# Reshaping a nanobody against a bacterial four-helix bundle protein

The surface this nanobody covers on its target, a bacterial four-helix bundle protein, spans several helices and the loops beside them. It mixes hydrophobic side chains with charged and polar ones. All structures and outcomes here are model-based predictions, and none has been tested experimentally.

Target sequence: MTENFQHKELAQGRWFSFDLMEQLGNIGSEVNRAINWKNKSDKQRSTNAFHRALELIYLTVEDKKNRKRLHEILLMREALCDFFVGQNQFKSTDQSWQKYFLQFGYAARRNRL

Starting nanobody: QVQLVESGGGSAQPGGSLRLSCAVSGSRFLPQALGWFRQAPGKQRELVARIRALSGETNYADSVKGRFTISRDNGWNTVYLQSNSLKPEDSAVYYCNVVVYRFDSGEYYNYWGQGTQVTVSS

Backbone model:
């Protein structure tokens, strides 16, 4: 079990106080964790991180301030599922996913507190 | 492949308005930025307006601020440029642009339309 207290607080409402770039940064952190565990051959921890990323994406889709960006968010979700549990029709790689999430500045956002 | 088709160009009088549209089609690519560039004869292609796909942040050339507005529909398949208070200096070929991230290469690609002529006469 790798679910933490911070994740539960986010699910209970704190998530909706973040802007979309912050939300995408946190999603990217879970995706990077899933990739890192996959490369260490730890399928359980990789799958757990991937499912946490999906949970955060679900909350992000439910966030009403993101309504005008839903197409892009859902397309990203489709590509992510394709990579981790699909046929990889997008031909994604570990590196291309890590590079994609760099644009959202999640390292700087993690230090806001 | 990403394909872009511009429309809405034509002639206008000074002070007039034109609305440019760009239909964007393709699959399995995530747009990062959408925009409009223009090129007058003998000049380099220049940015007119850009909108970031996810953040919605806009950027405008100084020469068009307050007169031009970039927008897009709630899907990503159409981007617009509302061009108000047109001046003869705005005459150019206007090109739609999309910057796309491709997961297979890990690289950013620019895709361009064929251009639409805007002519503002005196």
């Amino acid at each position: 079990m790798t679910e933490n207290f911070q994740h539960k607080e986010l699910a209970q409402g704190r998530w909706f106080s973040f802007d979309l770039m912050e939300q995408l940064g946190n999603i990217g952190s879970e995706v990077n964790r899933a990739i890192n565990w996959k490369n260490k051959s730890d399928k359980q921890r990789s799958t757990n991180a991937f499912h946490r990323a999906l949970e955060l994406i679900y909350l992000t889709v439910e966030d009403k301030k993101n309504r005008k960006r839903l197409h892009e968010i859902l397309l990203m979700r489709e590509a992510l599922c394709d990579f981790f549990v699909g046929q990889n029709q997008f031909k994604s790689t570990d590196q291309s996913w890590q590079k994609y999430f760099l644009q959202f500045g999640y390292a700087a956002r993690r230090n806001r507190l | 492949q990403v394909q872009l088709v511009e429309s809405g160009g034509g002639s206008a009088q000074p002070g007039g308005s034109l609305r440019l549209s760009c239909a964007v089609s393709g699959s399995r690519f995530l747009p990062q930025a959408l925009g409009w560039f223009r090129q007058a004869p003998g000049k380099q292609r220049e940015l007119v307006a850009r909108i970031r796909a996810l953040s919605g942040e806009t950027n405008y050339a100084d020469s068009v601020k307050g007169r031009f507005t970039i927008s897009r529909d709630n899907g990503w398949n159409t981007v617009y440029l509302q061009s108000n208070s047109l001046k003869p200096e705005d005459s150019a070929v206007y090109y739609c642009n999309v910057v796309v991230y491709r997961f297979d290469s890990g690289e950013y690609y620019n895709y361009w339309g064929q251009g639409t002529q805007v002519t503002v006469s005196s």

Residues are numbered sequentially along each chain, not by an antibody scheme. Every change is made in the binder, and each design is compared with its parent, the strongest design up to that point.

## Design 1: L30W, L54I and D104W

Should the combination of L30W, L54I and D104W be avoided?

Result: Yes, predicted binding drops sharply.

In the parent, CDR1's Leu30 rests against target Leu75, Met76 and Tyr100. CDR2's Leu54 sits among target Leu20, Leu24, Glu72 and Phe104, and CDR3's Asp104 touches target Lys91. The variant cannot be placed reliably on the target. Added bulk, altered branching or lost charge could each be responsible, and all three changes are dropped.

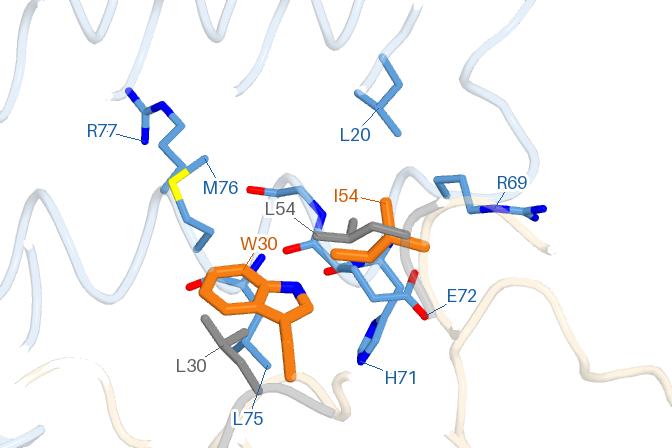
L30W and L54I laid onto the parent's pose near target Leu20, Glu72, Leu75 and Met76, with old side chains gray, new ones orange and target residues blue. The close-ups each come from a single predicted structure, whose polar contacts are dashed; only those that persist from model to model count as bonds in the text.

## Design 2: R28A

Does R28A improve binding, or is it a liability?

Result: It is predicted to be a serious liability.

Arg28, in CDR1, lies against the target's loop residues Gln89 and Phe90. With alanine, no dependable binding position emerges. A methyl group is probably too short to reach that loop, so Arg28 stays.

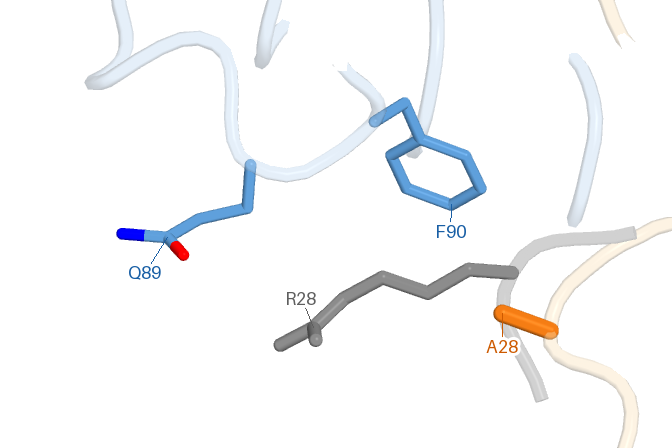
R28A laid onto the parent's pose beside target Gln89 and Phe90.

## Design 3: R28W

Is R28W expected to increase the binder's affinity for the target?

Result: Yes, an increase is expected.

Tryptophan keeps the contact with target Phe90 and trades Gln89 for Leu75 and Ala79. Its broad ring plausibly suits this hydrophobic patch between loop and helix. Nearby, binder Leu30 leaves target Met76 and meets Glu72. This design becomes the parent.

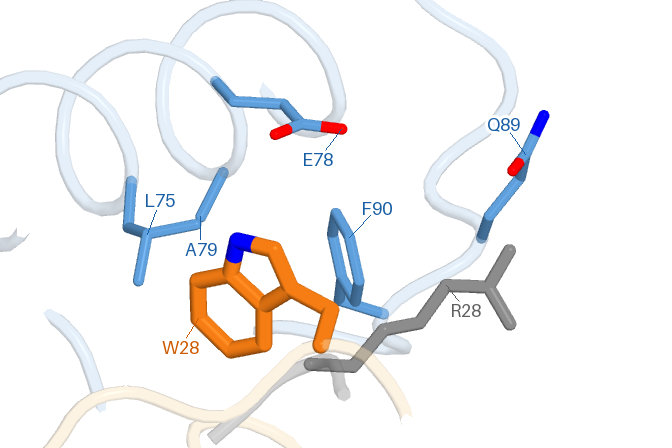
R28W with target Leu75, Ala79 and Phe90.

## Design 4: R52A, G56E and Y101D

Do R52A, G56E and Y101D do anything to binding at all?

Result: Yes, they are predicted to weaken it greatly.

In CDR2, Arg52 only grazes the target's C-terminus, and Gly56 only brushes target Arg69. CDR3's Tyr101 is more engaged, lying against target Ser96, Lys99 and Tyr100 and hydrogen bonding to the Ser96 backbone. The variant yields no trustworthy complex and is discarded. Swapping that ring for a small acid is the likeliest cause, though the change is not tested alone.

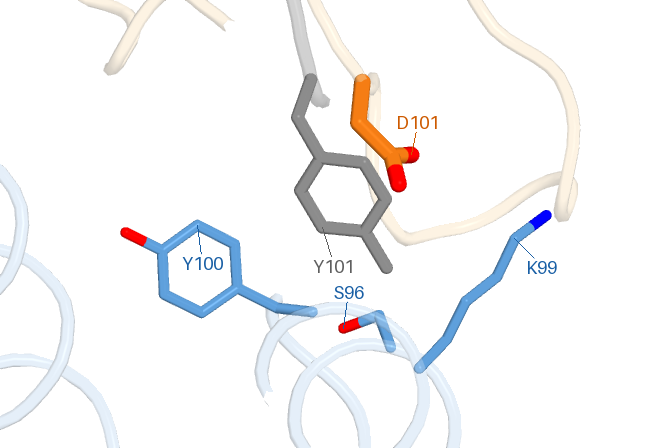
Y101D laid onto the parent's pose near target Ser96, Lys99 and Tyr100.

## Design 5: G56Y and F103Y

With G56Y and F103Y, is binding to the target tightened or loosened?

Result: Loosened considerably, by the look of the prediction.

CDR3's Phe103 nestles among target Ala79, Ser92, Ser96, Trp97 and Tyr100, with a backbone hydrogen bond to Ser96. The variant's placement is uncertain. An extra hydroxyl may not fit there, or a ring at binder position 56 may crowd target Arg69. Neither change is kept.

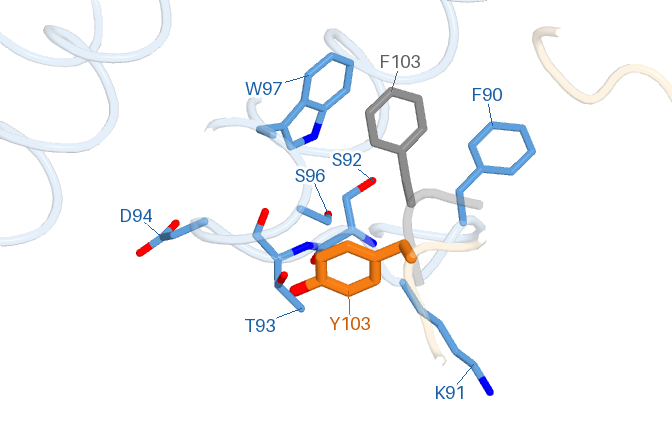
F103Y laid onto the parent's pose near target Ser92, Ser96 and Trp97.

## Design 6: L30F, F103Q and D104L

Should L30F, F103Q and D104L be avoided as a set?

Result: Yes, modelled binding falls steeply.

Binder Leu30 and Phe103 both touch target Tyr100, so two of its neighbours change at once, while the acid beside target Lys91 disappears. Glutamine lacks the flat face that phenylalanine offers target Trp97 and Tyr100. With no credible complex to inspect, the cause stays open and the parent stands.

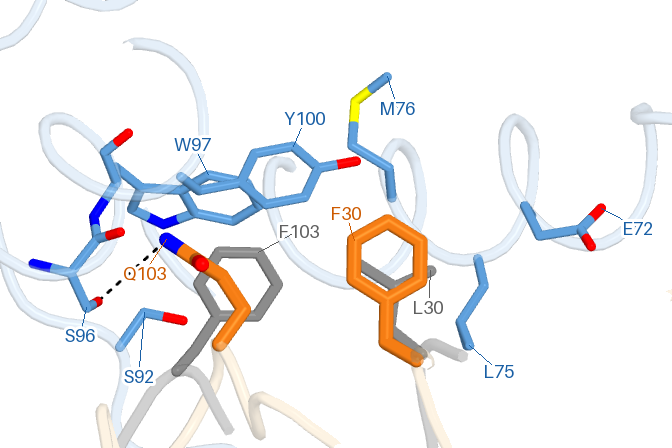
F103Q and L30F with target Leu75, Met76, Trp97 and Tyr100.

## Design 7: L54F

Does L54F improve binding, or is it a liability?

Result: In this parent, it is a major predicted liability.

Leu54 occupies the largely hydrophobic pocket at target Leu20, Leu24 and Phe104, and its backbone hydrogen bonds to target Arg69. Phenylalanine has suitable chemistry, yet the variant finds no reliable position. The parent's contacts do not explain why, and Leu54 is retained.

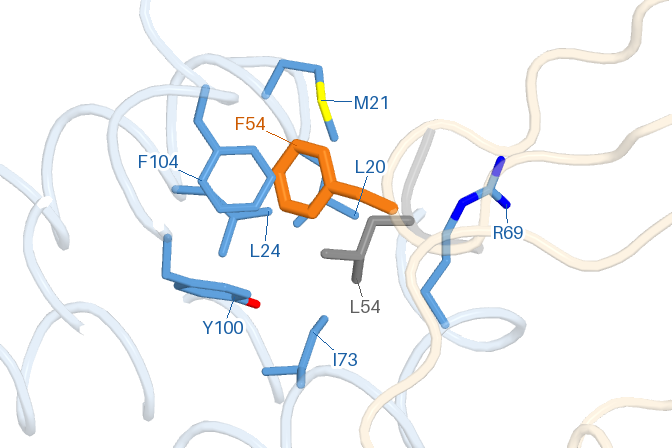
L54F laid onto the parent's pose among target Leu20, Leu24, Ile73 and Phe104.

## Design 8: P31V and A53G

Are P31V and A53G expected to increase affinity?

Result: No; a large decrease is expected.

Pro31 in CDR1 and Ala53 in CDR2 both touch target Glu72, and the variant has no well-defined binding position. Removing proline and introducing glycine each give a backbone more freedom, so the loops may hold their shape less well. Both changes are dropped.

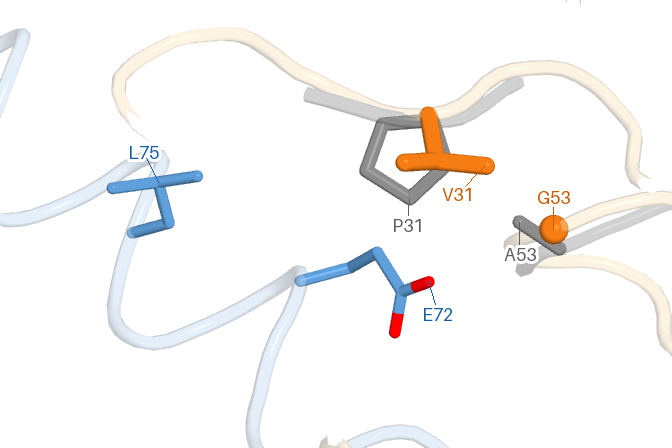
A53G and P31V near target Glu72 and Leu75.

## Design 9: W28R, L54F and Y101W

Do W28R, L54F and Y101W together do anything to binding?

Result: Yes, they are predicted to strengthen it.

The restored Arg28 gives up target Leu75 and Ala79, keeps Phe90 and forms a salt bridge with Glu78. Phe54 retains leucine's contacts, reaches target Ile73 and adds a backbone hydrogen bond to target Glu72. Trp101 covers the same target residues as tyrosine, without the hydrogen bond to Ser96. Binder Leu30 moves from target Glu72 to Phe90.

L54F fares badly alone in Design 7, so its effect appears to depend on the residues at binder position 28, 101 or both. No single change can take the credit, and all three enter the new parent.

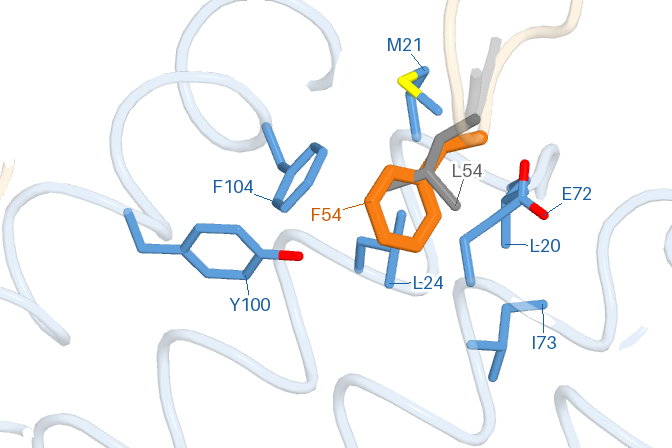
L54F among target Leu20, Leu24, Glu72, Ile73 and Phe104.

## Design 10: L30M and G56D

With L30M and G56D, is binding tightened or loosened?

Result: Tightened, according to the prediction.

Met30 keeps target Leu75, Met76 and Tyr100 but lets go of Phe90; its flexible chain may adapt well to that surface. Asp56 rests against target Arg69, which glycine scarcely reached, although it also approaches the similarly charged target Glu72. The binder's framework Arg72 no longer sits close to target Arg69, possibly easing repulsion. Either change could drive the gain, and both are carried forward.

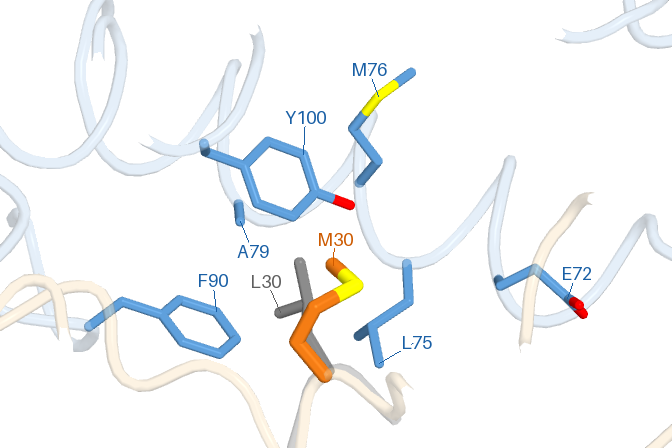
L30M with target Leu75, Met76, Phe90 and Tyr100.

## Design 11: M30W and F103A

Should the pairing of M30W and F103A be avoided?

Result: Yes, predicted binding drops.

Ala103 keeps target Ser92 and the backbone bond to Ser96, but loses Ala79, Trp97 and Tyr100. Trp30 extends to target Ala79 and Trp97 and hydrogen bonds to Tyr100, while binder Arg28 gains target Leu75. The tryptophan seems to take over part of the vacated site without making the pair an equal substitute. The parent stays.

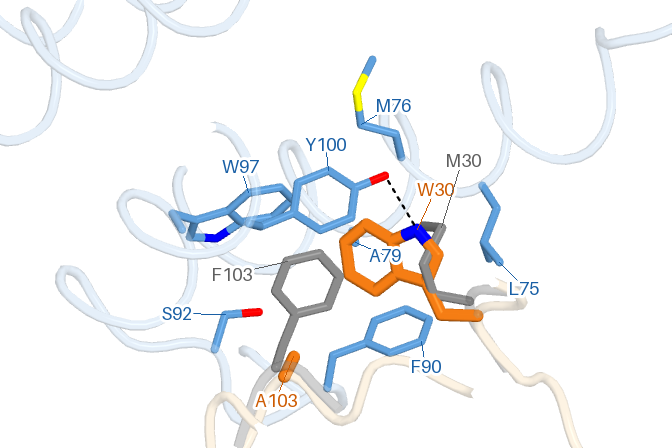
F103A and M30W with target Ala79, Ser92, Trp97 and Tyr100.

## Design 12: D56E

Does D56E improve binding, or is it a liability?

Result: Neither; it is predicted to be about neutral.

The longer acid forms a salt bridge with target Arg69 and is no longer close to target Glu72. Binder Ser55 gains target Met21, but Phe54 loses a contact it has in the parent with target Tyr100. These shifts may cancel, and an exposed salt bridge often adds little. Asp56 remains.

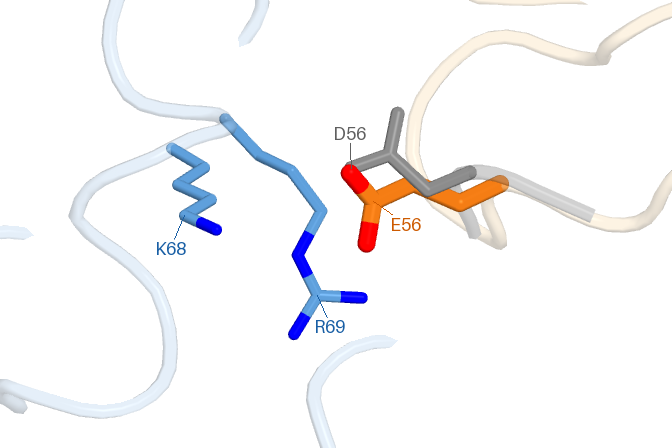
D56E beside target Lys68 and Arg69.

## Design 13: R52D, A53K and F103I

Are R52D, A53K and F103I expected to increase affinity?

Result: No; a large decrease is expected.

Binder Arg52 lies near target Arg110, and Ala53 touches target Glu72, so the new charges look complementary. Even so, no convincing complex forms. Lysine may be too large for alanine's space, or isoleucine may fit poorly against target Trp97 and Tyr100. The set is discarded.

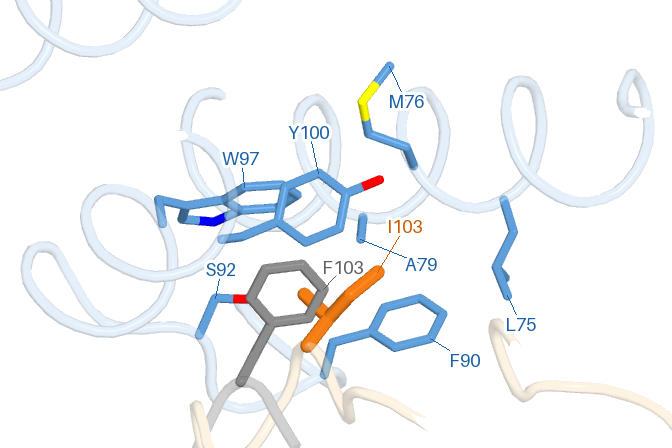
F103I near target Ala79, Ser92, Trp97 and Tyr100.

## Design 14: R28G and A53N

Do R28G and A53N do anything to binding at all?

Result: Yes, they weaken it greatly in the prediction.

Glycine forfeits Arg28's salt bridge with target Glu78 and its hydrogen bond to Gln89, and only skims Phe90. Asn53 still touches target Glu72. Binder Met30 and Phe54 both lose target Tyr100, and Phe54 loses its backbone bond to Glu72, although Asp56 gains a salt bridge with target Arg69. Design 2 points to the shortened residue 28 as a cause, but Asn53 may contribute. Neither is kept.

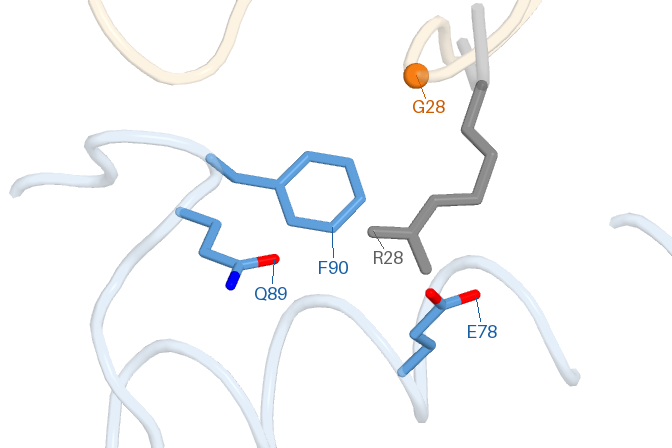
R28G with target Glu78, Gln89 and Phe90.

## Design 15: D104P

With D104P, is binding tightened or loosened?

Result: Loosened, by the look of the model.

Proline still touches target Lys91, but offers it no opposite charge. Elsewhere, binder Glu107 loses its salt bridge with target Lys99 and Ala53 leaves target Glu72, while Ser55 gains target Met21. Proline's constrained backbone may reshape CDR3. Asp104 stays.

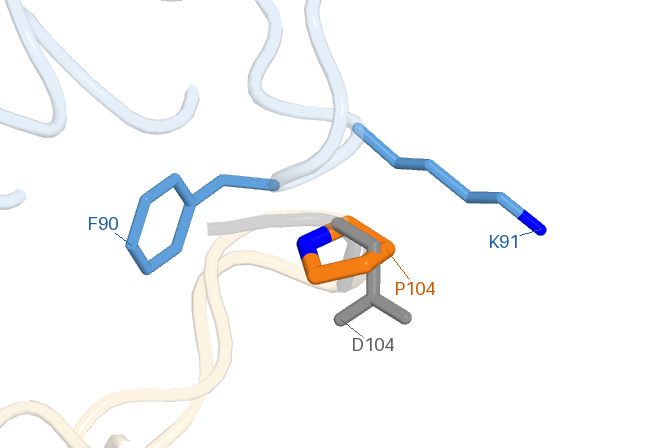
D104P beside target Phe90 and Lys91.

## Design 16: F103H

Should F103H be avoided?

Result: Not necessarily; its predicted effect is roughly neutral.

Histidine preserves the contacts with target Ser92, Trp97 and Tyr100, and also touches and hydrogen bonds to Ser96. It loses target Ala79, which binder Met30 picks up, and Ser55 gains target Met21. A smaller, more polar ring apparently does much the same job. With no clear gain, Phe103 remains.

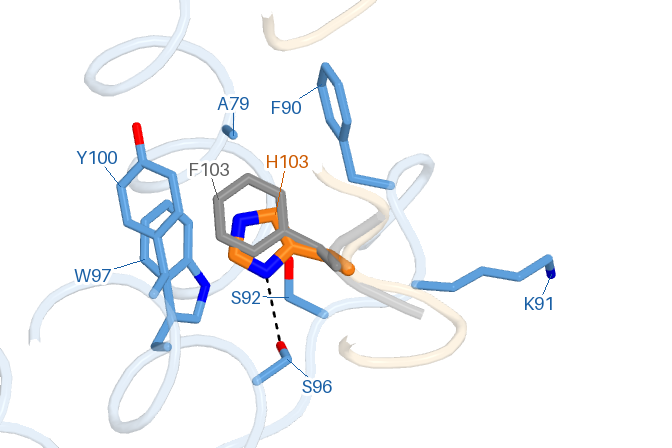
F103H with target Ala79, Ser92, Ser96, Trp97 and Tyr100.

## The resulting nanobody

Design 10 is the best overall. It differs from the start by L30M, L54F, G56D and Y101W, and is predicted to bind far better, with a confidently modelled interface.

Final sequence: QVQLVESGGGSAQPGGSLRLSCAVSGSRFMPQALGWFRQAPGKQRELVARIRAFSDETNYADSVKGRFTISRDNGWNTVYLQSNSLKPEDSAVYYCNVVVWRFDSGEYYNYWGQGTQVTVSS

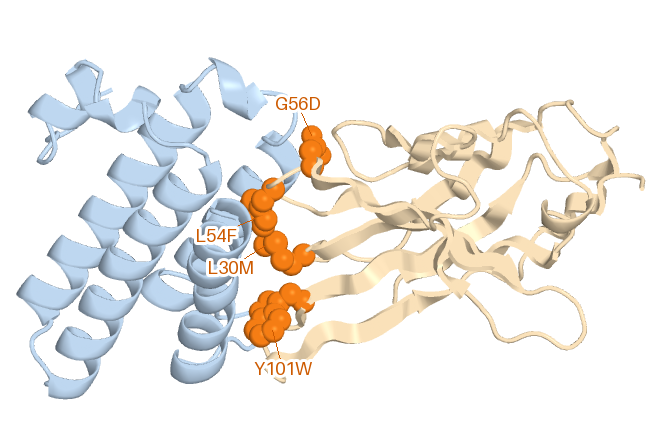
The whole final complex, with the target pale blue, the binder pale orange and side chains that differ from the start as orange spheres.

## What this target wants from a binder

The predictions favor hydrophobic and aromatic contacts around target Tyr100, which binder Met30, Phe54, Trp101 and Phe103 all touch. Position 103 appears to suit a compact ring, either phenylalanine or histidine. Position 54 suits a hydrophobic side chain facing target Leu20, Leu24 and Phe104, though phenylalanine succeeds only alongside Arg28 and Trp101. Position 28 needs reach, from arginine toward target Glu78 and Gln89, or from tryptophan toward Leu75, Ala79 and Phe90.

Around this core, the favored design pairs opposite charges. Binder Asp56, for which glutamate serves about equally, faces target Arg69. Binder Glu57, Arg72 and Glu107 form salt bridges with target Arg110, Glu72 and Lys99, respectively.

The predictions argue against shrinking residue 28 or placing proline at 104. Designs that remove the ring at 101 or 103, or replace Pro31 or Ala53, also fare poorly, as do those with an aromatic residue at 30 or tyrosine at 103. Those changes always come with others, so they are grounds for caution rather than firm rules.